# Editing an antibody Fv against PRTRC system protein C

The target is PRTRC system protein C from Marinobacterium.

Target sequence, possibly a single domain of the protein: MNRIFAIGTLTEIPDPAPLGSLQDAYELLAQRFPQIRHSAVFESDAVAVDESTVRYTIPLPVMKTNG

Starting Fv, with its heavy chain (HC) and light chain (LC) each numbered sequentially: VH: QVQLQQSGPGLVKPSQTLSLTCTVAGGSISSSNYYWSWIRQPAGKGLEWIGRIHYSGRTNYNPSLKSRVTISVDTSKNQFSLRLSSVTAEDTAVYYCARINRISGRFSINMDVWGKGTTVTVSS VL: AIRMTQSPSSLSASVGDRVTITCQASQDIYGLINWYQQKPGKAPKLLIYVADNLHTGVPSRFSGSGFGTDFTFTISSLQPEDIATYYCQQYGSLPYTFGQGTKLEIK

Here is the predicted structure of the unmutated complex.
């Protein structure tokens, strides 16, 4: 099962660790996309996009105010 | 090593369907590491991505062409094909097939092998 | 769709010159960009992937940089065989989109 990722408006982000775990991929994604550093992704978040591919949408954190 | 061999007619009449085929030589079309893609280029102009297909049959099309385009794969012949319906003179272009490589490196997706192109003229 | 605005549309330079071509994305694409070379009458050829990685067999005079929206492609010392049109291409989102191209000529 191939993985792809969505972060914000980018919906076709390649899997940076196709031979690794979901957490291996997430760690590399967080290095390139710092805005997801405090987010999370779980195997149960997979959404099938075809017979051989799932997409994981990694949520962006809610904007915080100075206060 | 991998080569893409294009075939199909270079002249198509308005309102008909453009049909092109790309044969994968020196490798297998059946790989999760690749997508197979069509791109076009009107004379003297830039490149326009038409769409891609995975060997499982999954497609993605450029929204600008989606209502008129079909990309298909025949794994037994190691081929993928483009059909573009209801053509007009605006569809006159060089059409390329290309392999999309998903494994060149981390975060990579690139068109690393291209066919030589087929010049298609839409004319009465 | 993510728009790729390439600059300049054309340029002339002498052999040995440093050549710089830029590409601006309409939104952050986090280095998810490729560069292609197209010689007259030929198919495009991949030169650089993921913003700054040379494709196999590409001479070291070619380089790329950038991460967010602003990307640069450089030829450190122009050679006669580098006459071509150069295209940037984003792949962070579908549809894949190309810059309009930069036609490079030798003076």
């Amino acid at each position: 099962m191939n993985r792809i990722f969505a972060i914000g408006t980018l919906t076709e982000i390649p899997d940076p660790a196709p031979l690794g775990s979901l957490q291996d991929a997430y760690e590399l994604l967080a290095q390139r996309f710092p805005q997801i550093r405090h987010s999370a992704v779980f195997e149960s978040d997979a959404v099938a996009v075809d017979e051989s591919t799932v997409r994981y949408t990694i949520p962006l954190p809610v904007m915080k105010t100075n206060g | 090593q991998v080569q893409l061999q294009q075939s199909g007619p270079g002249l198509v009449k308005p309102s008909q369907t453009l049909s092109l085929t790309c044969t994968v030589a020196g490798g297998s079309i059946s790989s999760s590491n690749y997508y197979w893609s069509w791109i076009r280029q009107p004379a003297g102009k830039g490149l326009e991505w038409i769409g891609r297909i995975h060997y499982s049959g999954r497609t993605n099309y450029n929204p600008s062409l989606k209502s008129r385009v079909t990309i298909s794969v025949d794994t037994s012949k190691n081929q993928f094909s483009l059909r573009l319906s209801s053509v007009t003179a605006e569809d006159t272009a060089v059409y390329y097939c290309a392999r999309i490589n998903r494994i060149s490196g981390r975060f990579s997706i690139n068109m690393d092998v291209w066919g030589k192109g087929t010049t298609v003229t839409v004319s009465s | 769709a993510i728009r790729m605005t390439q600059s300049p549309s054309s340029l002339s330079a002498s052999v040995g010159d440093r050549v710089t071509i830029t590409c601006q994305a309409s939104q952050d694409i986090y280095g998810l960009i490729n560069w292609y070379q197209q010689k007259p009458g030929k198919a495009p050829k991949l030169l650089i992937y993921v913003a700054d990685n040379l494709h196999t067999g590409v001479p070291s005079r070619f380089s790329g940089s950038g991460f967010g929206t602003d990307f640069t492609f450089t030829i450190s010392s122009l050679q006669p065989e580098d006459i071509a049109t150069y295209y940037c291409q984003q792949y962070g989102s579908l549809p894949y989109t190309f810059g309009q191209g930069t036609k490079l000529e030798i003076k």

Every structure and binding outcome described here is a computational prediction rather than a measurement.

## Round 1: LC Y91T

LC Y91, in CDR-L3, rests against target P14. With threonine in its place, predicted affinity is far lower than for the starting design. T91 loses P14 and only grazes target E12, probably because it is too short to cover the proline as an aromatic ring can. The tyrosine stays.

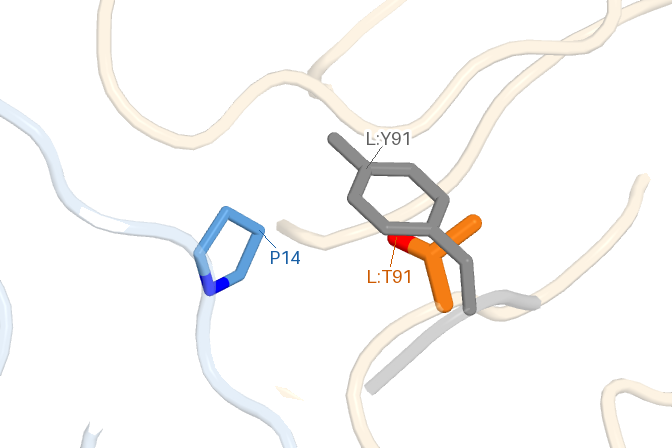
LC Y91T beside target P14, with the old side chain in gray, the new one in orange and the target in blue. Each close-up shows one of several predicted models, with close polar atoms joined by dashes; some don't hold up in repeat predictions, and the text doesn't count them.

## Round 2: HC G105T and F107W

Both positions are in CDR-H3. G105 has no lasting contact with the target, while F107 sits among target I13, P16, L29 and R32. The pair is predicted to stabilize the complex, and both replacements are carried forward.

W107 keeps those neighbors and adds target L28 and F33, while T105 stays off the target. Elsewhere, HC Y35 gains a hydrogen bond to target D50. The larger ring plausibly fills this mostly hydrophobic patch better, though neither replacement is tested alone.

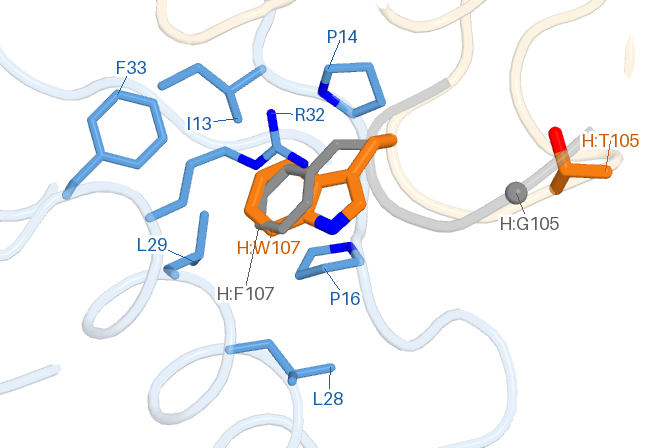
HC F107W and G105T with target I13, P16, L28, L29, R32 and F33.

## Round 3: HC R106K and I109R

In CDR-H3, R106 hydrogen-bonds to the backbone of target P16, and I109 touches target P14. Replacing them with lysine and arginine leaves predicted affinity about the same, so neither is kept.

K106 still touches P16 but lacks the hydrogen bond, and R109 trades P14 for a salt bridge with target E12. The bond from HC Y35 to target D50 also goes. Gains and losses may simply cancel.

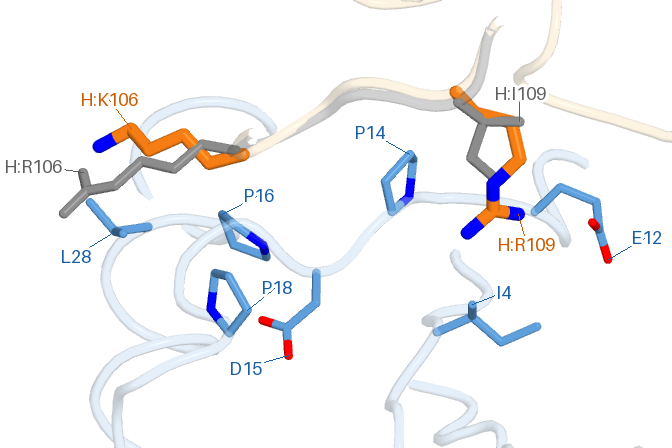
HC R106K and I109R with target E12, P14, D15, P16 and P18.

## Round 4: LC L32F

LC L32, in CDR-L1, lies against target I13 and P14. The phenylalanine variant ranks far lower than the best design so far and is dropped. It cannot be placed reliably on the target, so its contacts are unknown. One possibility is that a rigid ring is too bulky for the leucine's space.

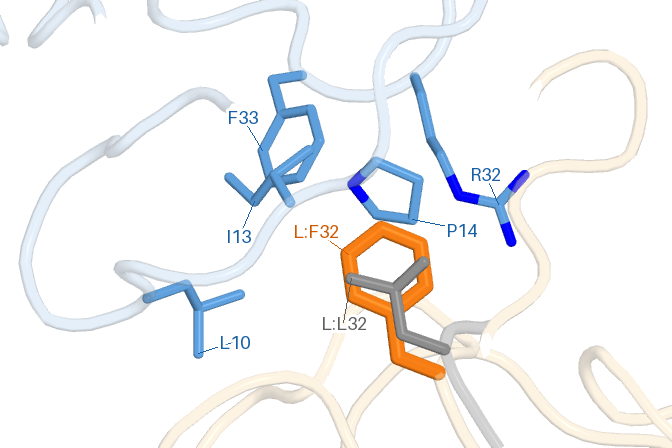
LC L32F with target L10, I13, P14, R32 and F33.

## Round 5: HC Y35H and LC N53T

HC Y35 in CDR-H1 hydrogen-bonds to target D50, whereas LC N53 in CDR-L2 has no regular partner on the target. Predicted affinity is lower with the two replacements, and both are discarded.

H35 preserves the bond to D50 and T53 remains out of contact, although HC W107 loses touch with target I13. The local contacts do not explain the drop or show which replacement causes it.

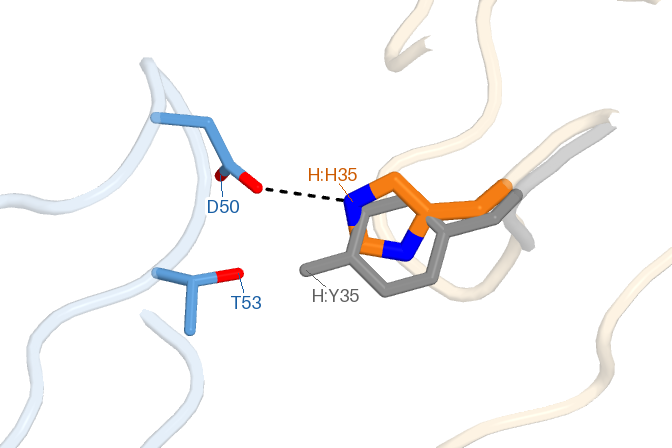
HC Y35H with target D50 and T53.

## Round 6: HC I103G

HC I103, in CDR-H3, only brushes target N2, and glycine removes its side chain altogether. This variant ranks higher and becomes the best design so far.

G103 makes no persistent contact itself, but HC H54 now meets target E51 and S52, and HC R102 reaches target N2. Less bulk or a more flexible backbone may let the surrounding loops settle closer to the target.

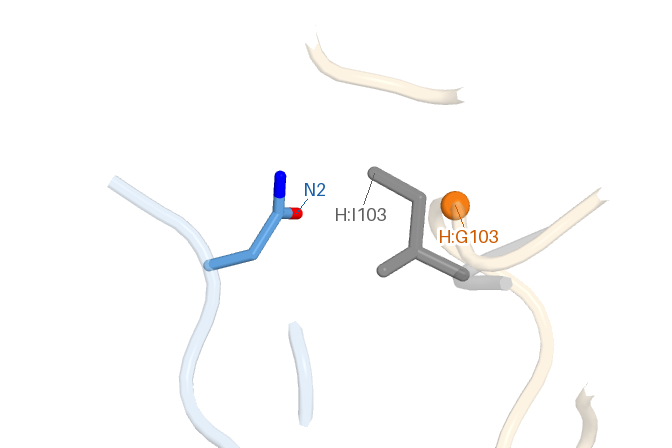
HC I103G with target N2.

## Round 7: LC Y30R

LC Y30, in CDR-L1, nestles against target L10, R32 and F33. It hydrogen-bonds to target Q35 and, through its backbone, to R32. Arginine here is predicted to destabilize the complex greatly, so tyrosine remains.

R30 still touches L10, R32 and F33 but loses the Q35 bond, and HC W107 loses target F33. A flexible, positive side chain is probably a poor substitute for a ring between hydrophobic residues and the target's own arginine.

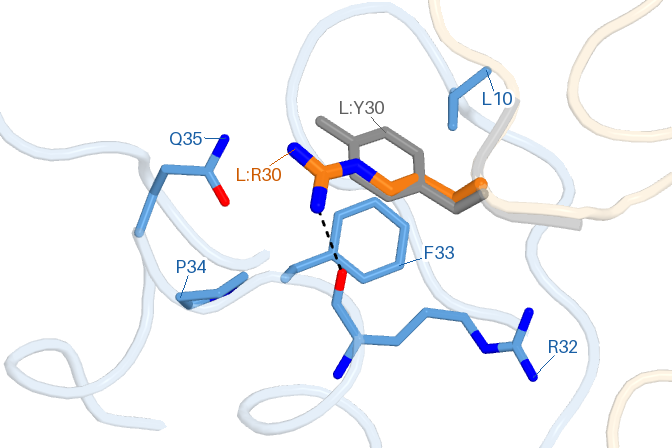
LC Y30R with target L10, R32, F33 and Q35.

## Round 8: LC G92Y

LC G92, in CDR-L3, forms backbone-to-backbone hydrogen bonds with target T11 and E12. Predicted affinity is far lower with tyrosine, which is not kept. No dependable binding arrangement emerges for the variant. Backbones this close likely leave no room for a large ring.

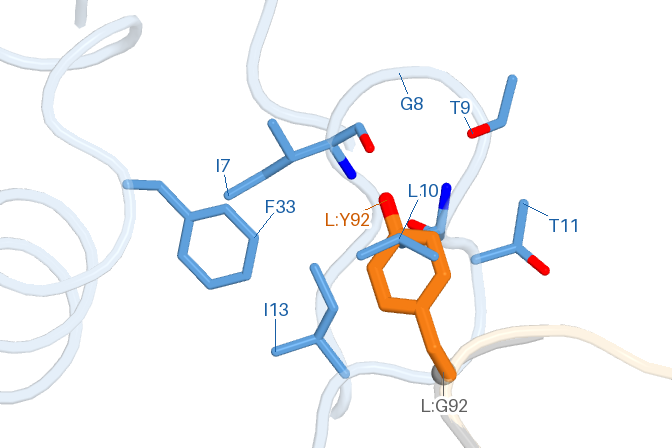
LC G92Y laid onto the earlier design's pose, with target T9, L10, T11, I13 and F33.

## Round 9: HC S32A and R102Y

The backbone of S32, in CDR-H1, hydrogen-bonds to target N2. R102, in CDR-H3, touches N2 and hydrogen-bonds to target T53. The double replacement ranks about level with the best design so far and is not adopted.

A32 retains the backbone bond, which needs no serine hydroxyl. Y102 lies against target I4 and T53 without the hydrogen bond. HC N33 gains a bond to target N2 while HC H54 loses target E51 and S52, suggesting a roughly even trade.

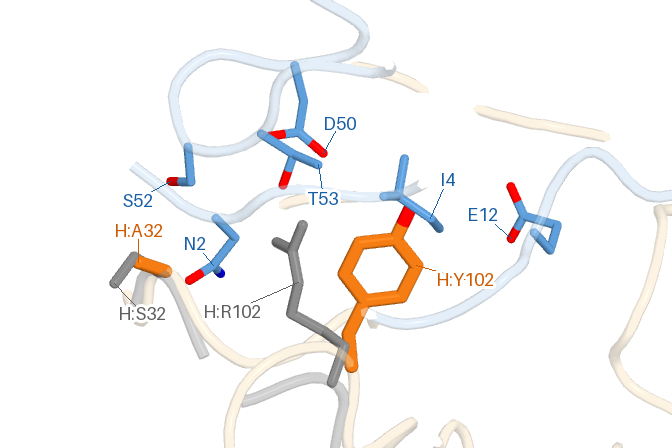
HC R102Y and S32A with target N2, I4, D50, S52 and T53.

## Round 10: LC L94V

LC L94, in CDR-L3, leans on target E12. Shortening it to valine is predicted to destabilize the complex, and leucine stays. V94 still touches E12, but HC H54 loses target E51 and S52. Valine's branching near the backbone might shift the fit, though the local contacts give no clear explanation.

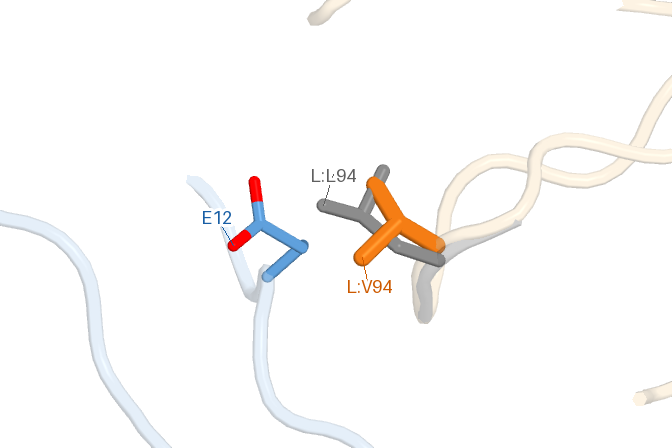
LC L94V with target E12.

## Round 11: HC R106K and LC Y30L

HC R106 now lies along target P16 and P18, while LC Y30 engages target L10, R32, F33 and Q35. With lysine and leucine in their places, the design ranks lower and is set aside.

K106 keeps both prolines. L30 holds L10 and F33 but gives up R32 and Q35, hydrogen bonds included. That makes Y30L the likelier cause, although it is not tested alone.

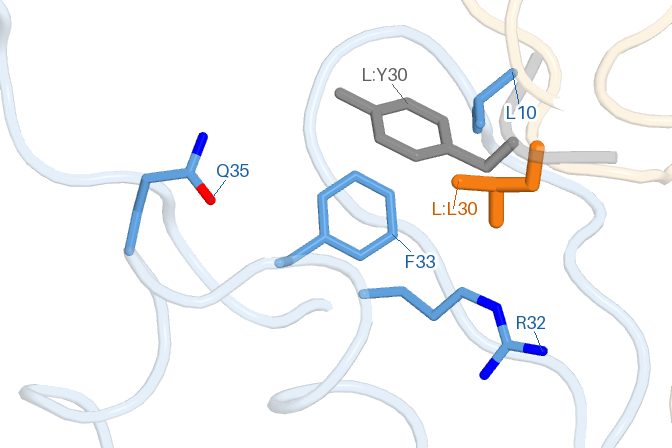
LC Y30L with target L10, R32, F33 and Q35.

## Round 12: LC G31D and G92W

G31 in CDR-L1 just skims target R32, and G92 pairs with the backbone of target T11 and E12. Together, aspartate and tryptophan are predicted to destabilize the complex severely, and neither is retained.

The variant's position on the target is too uncertain to tell whether D31 pairs with R32. Crowding by W92 would match round 8, but the aspartate could contribute too.

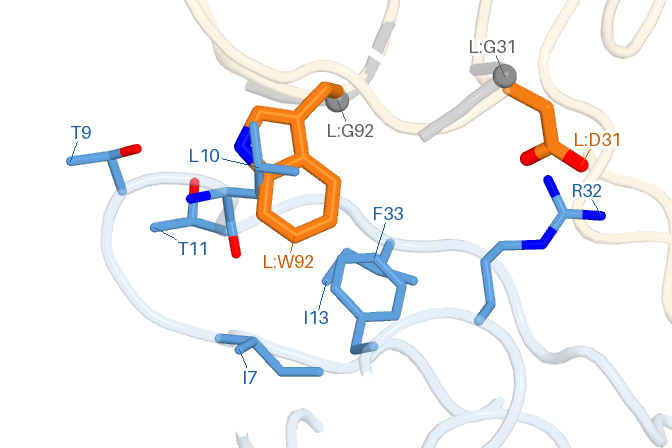
LC G92W and G31D laid onto the earlier design's pose, with target L10, T11, I13, R32 and F33.

## Round 13: LC G92A

Alanine adds just a methyl group to LC G92, the backbone partner of target T11 and E12. Predicted affinity is lower, so glycine stays.

A92 touches target L10, but the backbone hydrogen bonds disappear. Even a methyl seems to disturb the pairing, through bulk or a changed backbone shape, which fits the larger drops in the variants with rings here.

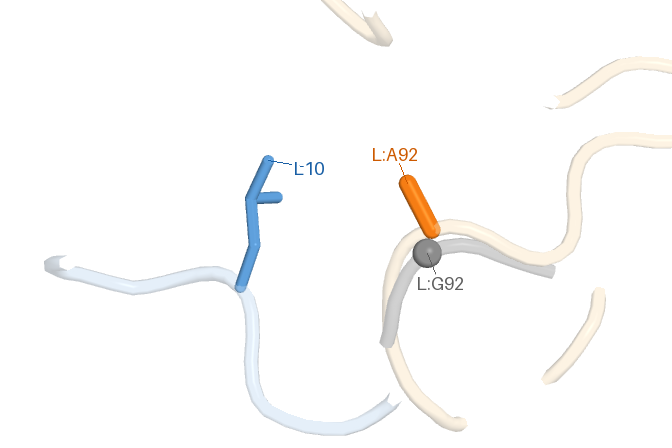
LC G92A with target L10.

## Round 14: HC Y55F and R106V

Y55, in CDR-H2, has only glancing contact with target E51 and S52, while R106 spans target P16 and P18. The variant with both replacements ranks far lower and is dropped.

F55 has no stable contact, and V106 reaches only P16. Next door, HC W107 loses its backbone hydrogen bond with target D15. A short, branched valine may distort CDR-H3, though this round alone cannot separate the replacements.

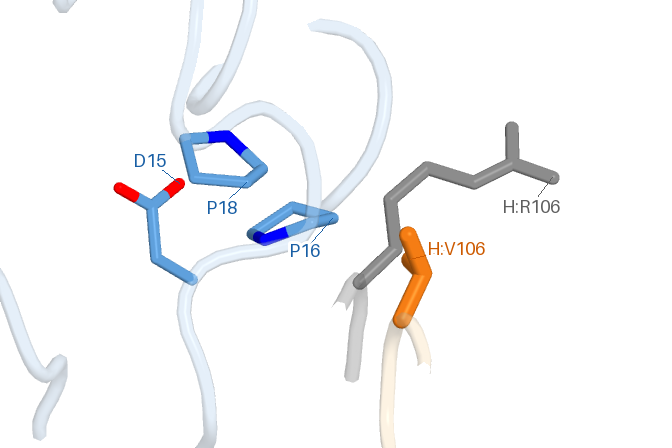
HC R106V with target D15, P16 and P18.

## Round 15: HC Y55F

On its own, Y55F removes the hydroxyl from the ring that grazes target E51 and S52. Predicted affinity is essentially unchanged, and the best design so far stands.

F55 still brushes S52, so the hydroxyl appears dispensable. This points to R106V, alone or in combination, as the source of the large drop in round 14.

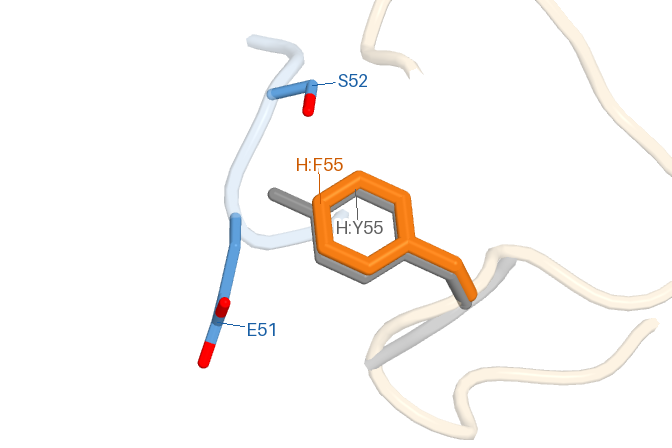
HC Y55F with target E51 and S52.

## Round 16: LC Y91S

Serine replaces LC Y91, whose ring covers target P14. The change is predicted to destabilize the complex sharply and is not kept.

Like threonine, S91 loses P14 and scarcely reaches target E12. HC W107 also shifts toward target P14 and away from I13 and L28. Both small polar replacements suggest that a hydroxyl cannot make up for the missing ring.

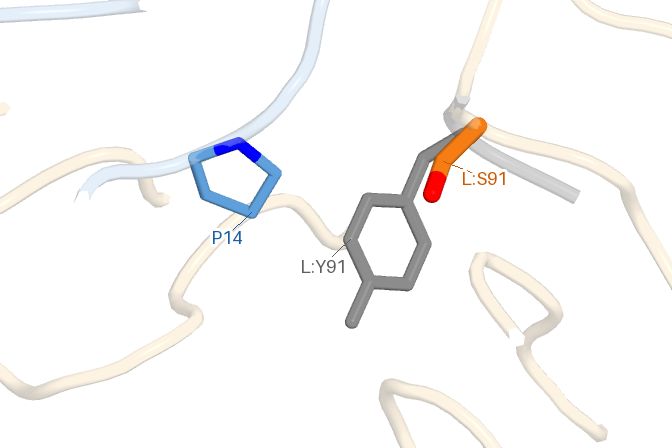
LC Y91S with target P14.

## The final design: HC I103G, G105T and F107W

The best design overall comes from round 6 and ranks far higher than the start. Its interface is predicted with confidence, and its light chain is unchanged.

Final sequence: VH: QVQLQQSGPGLVKPSQTLSLTCTVAGGSISSSNYYWSWIRQPAGKGLEWIGRIHYSGRTNYNPSLKSRVTISVDTSKNQFSLRLSSVTAEDTAVYYCARINRGSTRWSINMDVWGKGTTVTVSS VL: AIRMTQSPSSLSASVGDRVTITCQASQDIYGLINWYQQKPGKAPKLLIYVADNLHTGVPSRFSGSGFGTDFTFTISSLQPEDIATYYCQQYGSLPYTFGQGTKLEIK

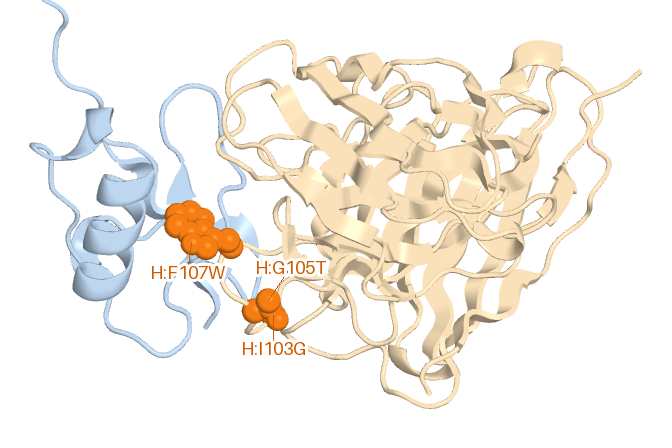
The final complex, with the target in pale blue, the binder in pale orange and HC I103G, G105T and F107W as orange spheres.

## What this target wants from a binder

The predictions favor aromatic rings on the target's hydrophobic surface. HC W107, introduced together with T105, spans target I13, P16, L28, L29, R32 and F33. LC Y91 covers target P14, and LC Y30 combines contact with target L10 and F33 with a hydrogen bond to Q35. Around them, HC R52 forms a salt bridge with target E12, and HC Y35 hydrogen-bonds to target D50.

They also favor a close fit: glycine at LC 92 for backbone pairing with target T11 and E12, glycine over isoleucine at HC 103, leucines at LC 32 and 94, and a long side chain such as arginine at HC 106 beside target P16 and P18.

For higher predicted affinity, avoid adding a side chain at LC 92, small polar residues at LC 91, phenylalanine at LC 32, valine at LC 94 and arginine at LC 30. Leucine at LC 30 and valine at HC 106, each tried only in a pair, are probably best avoided too.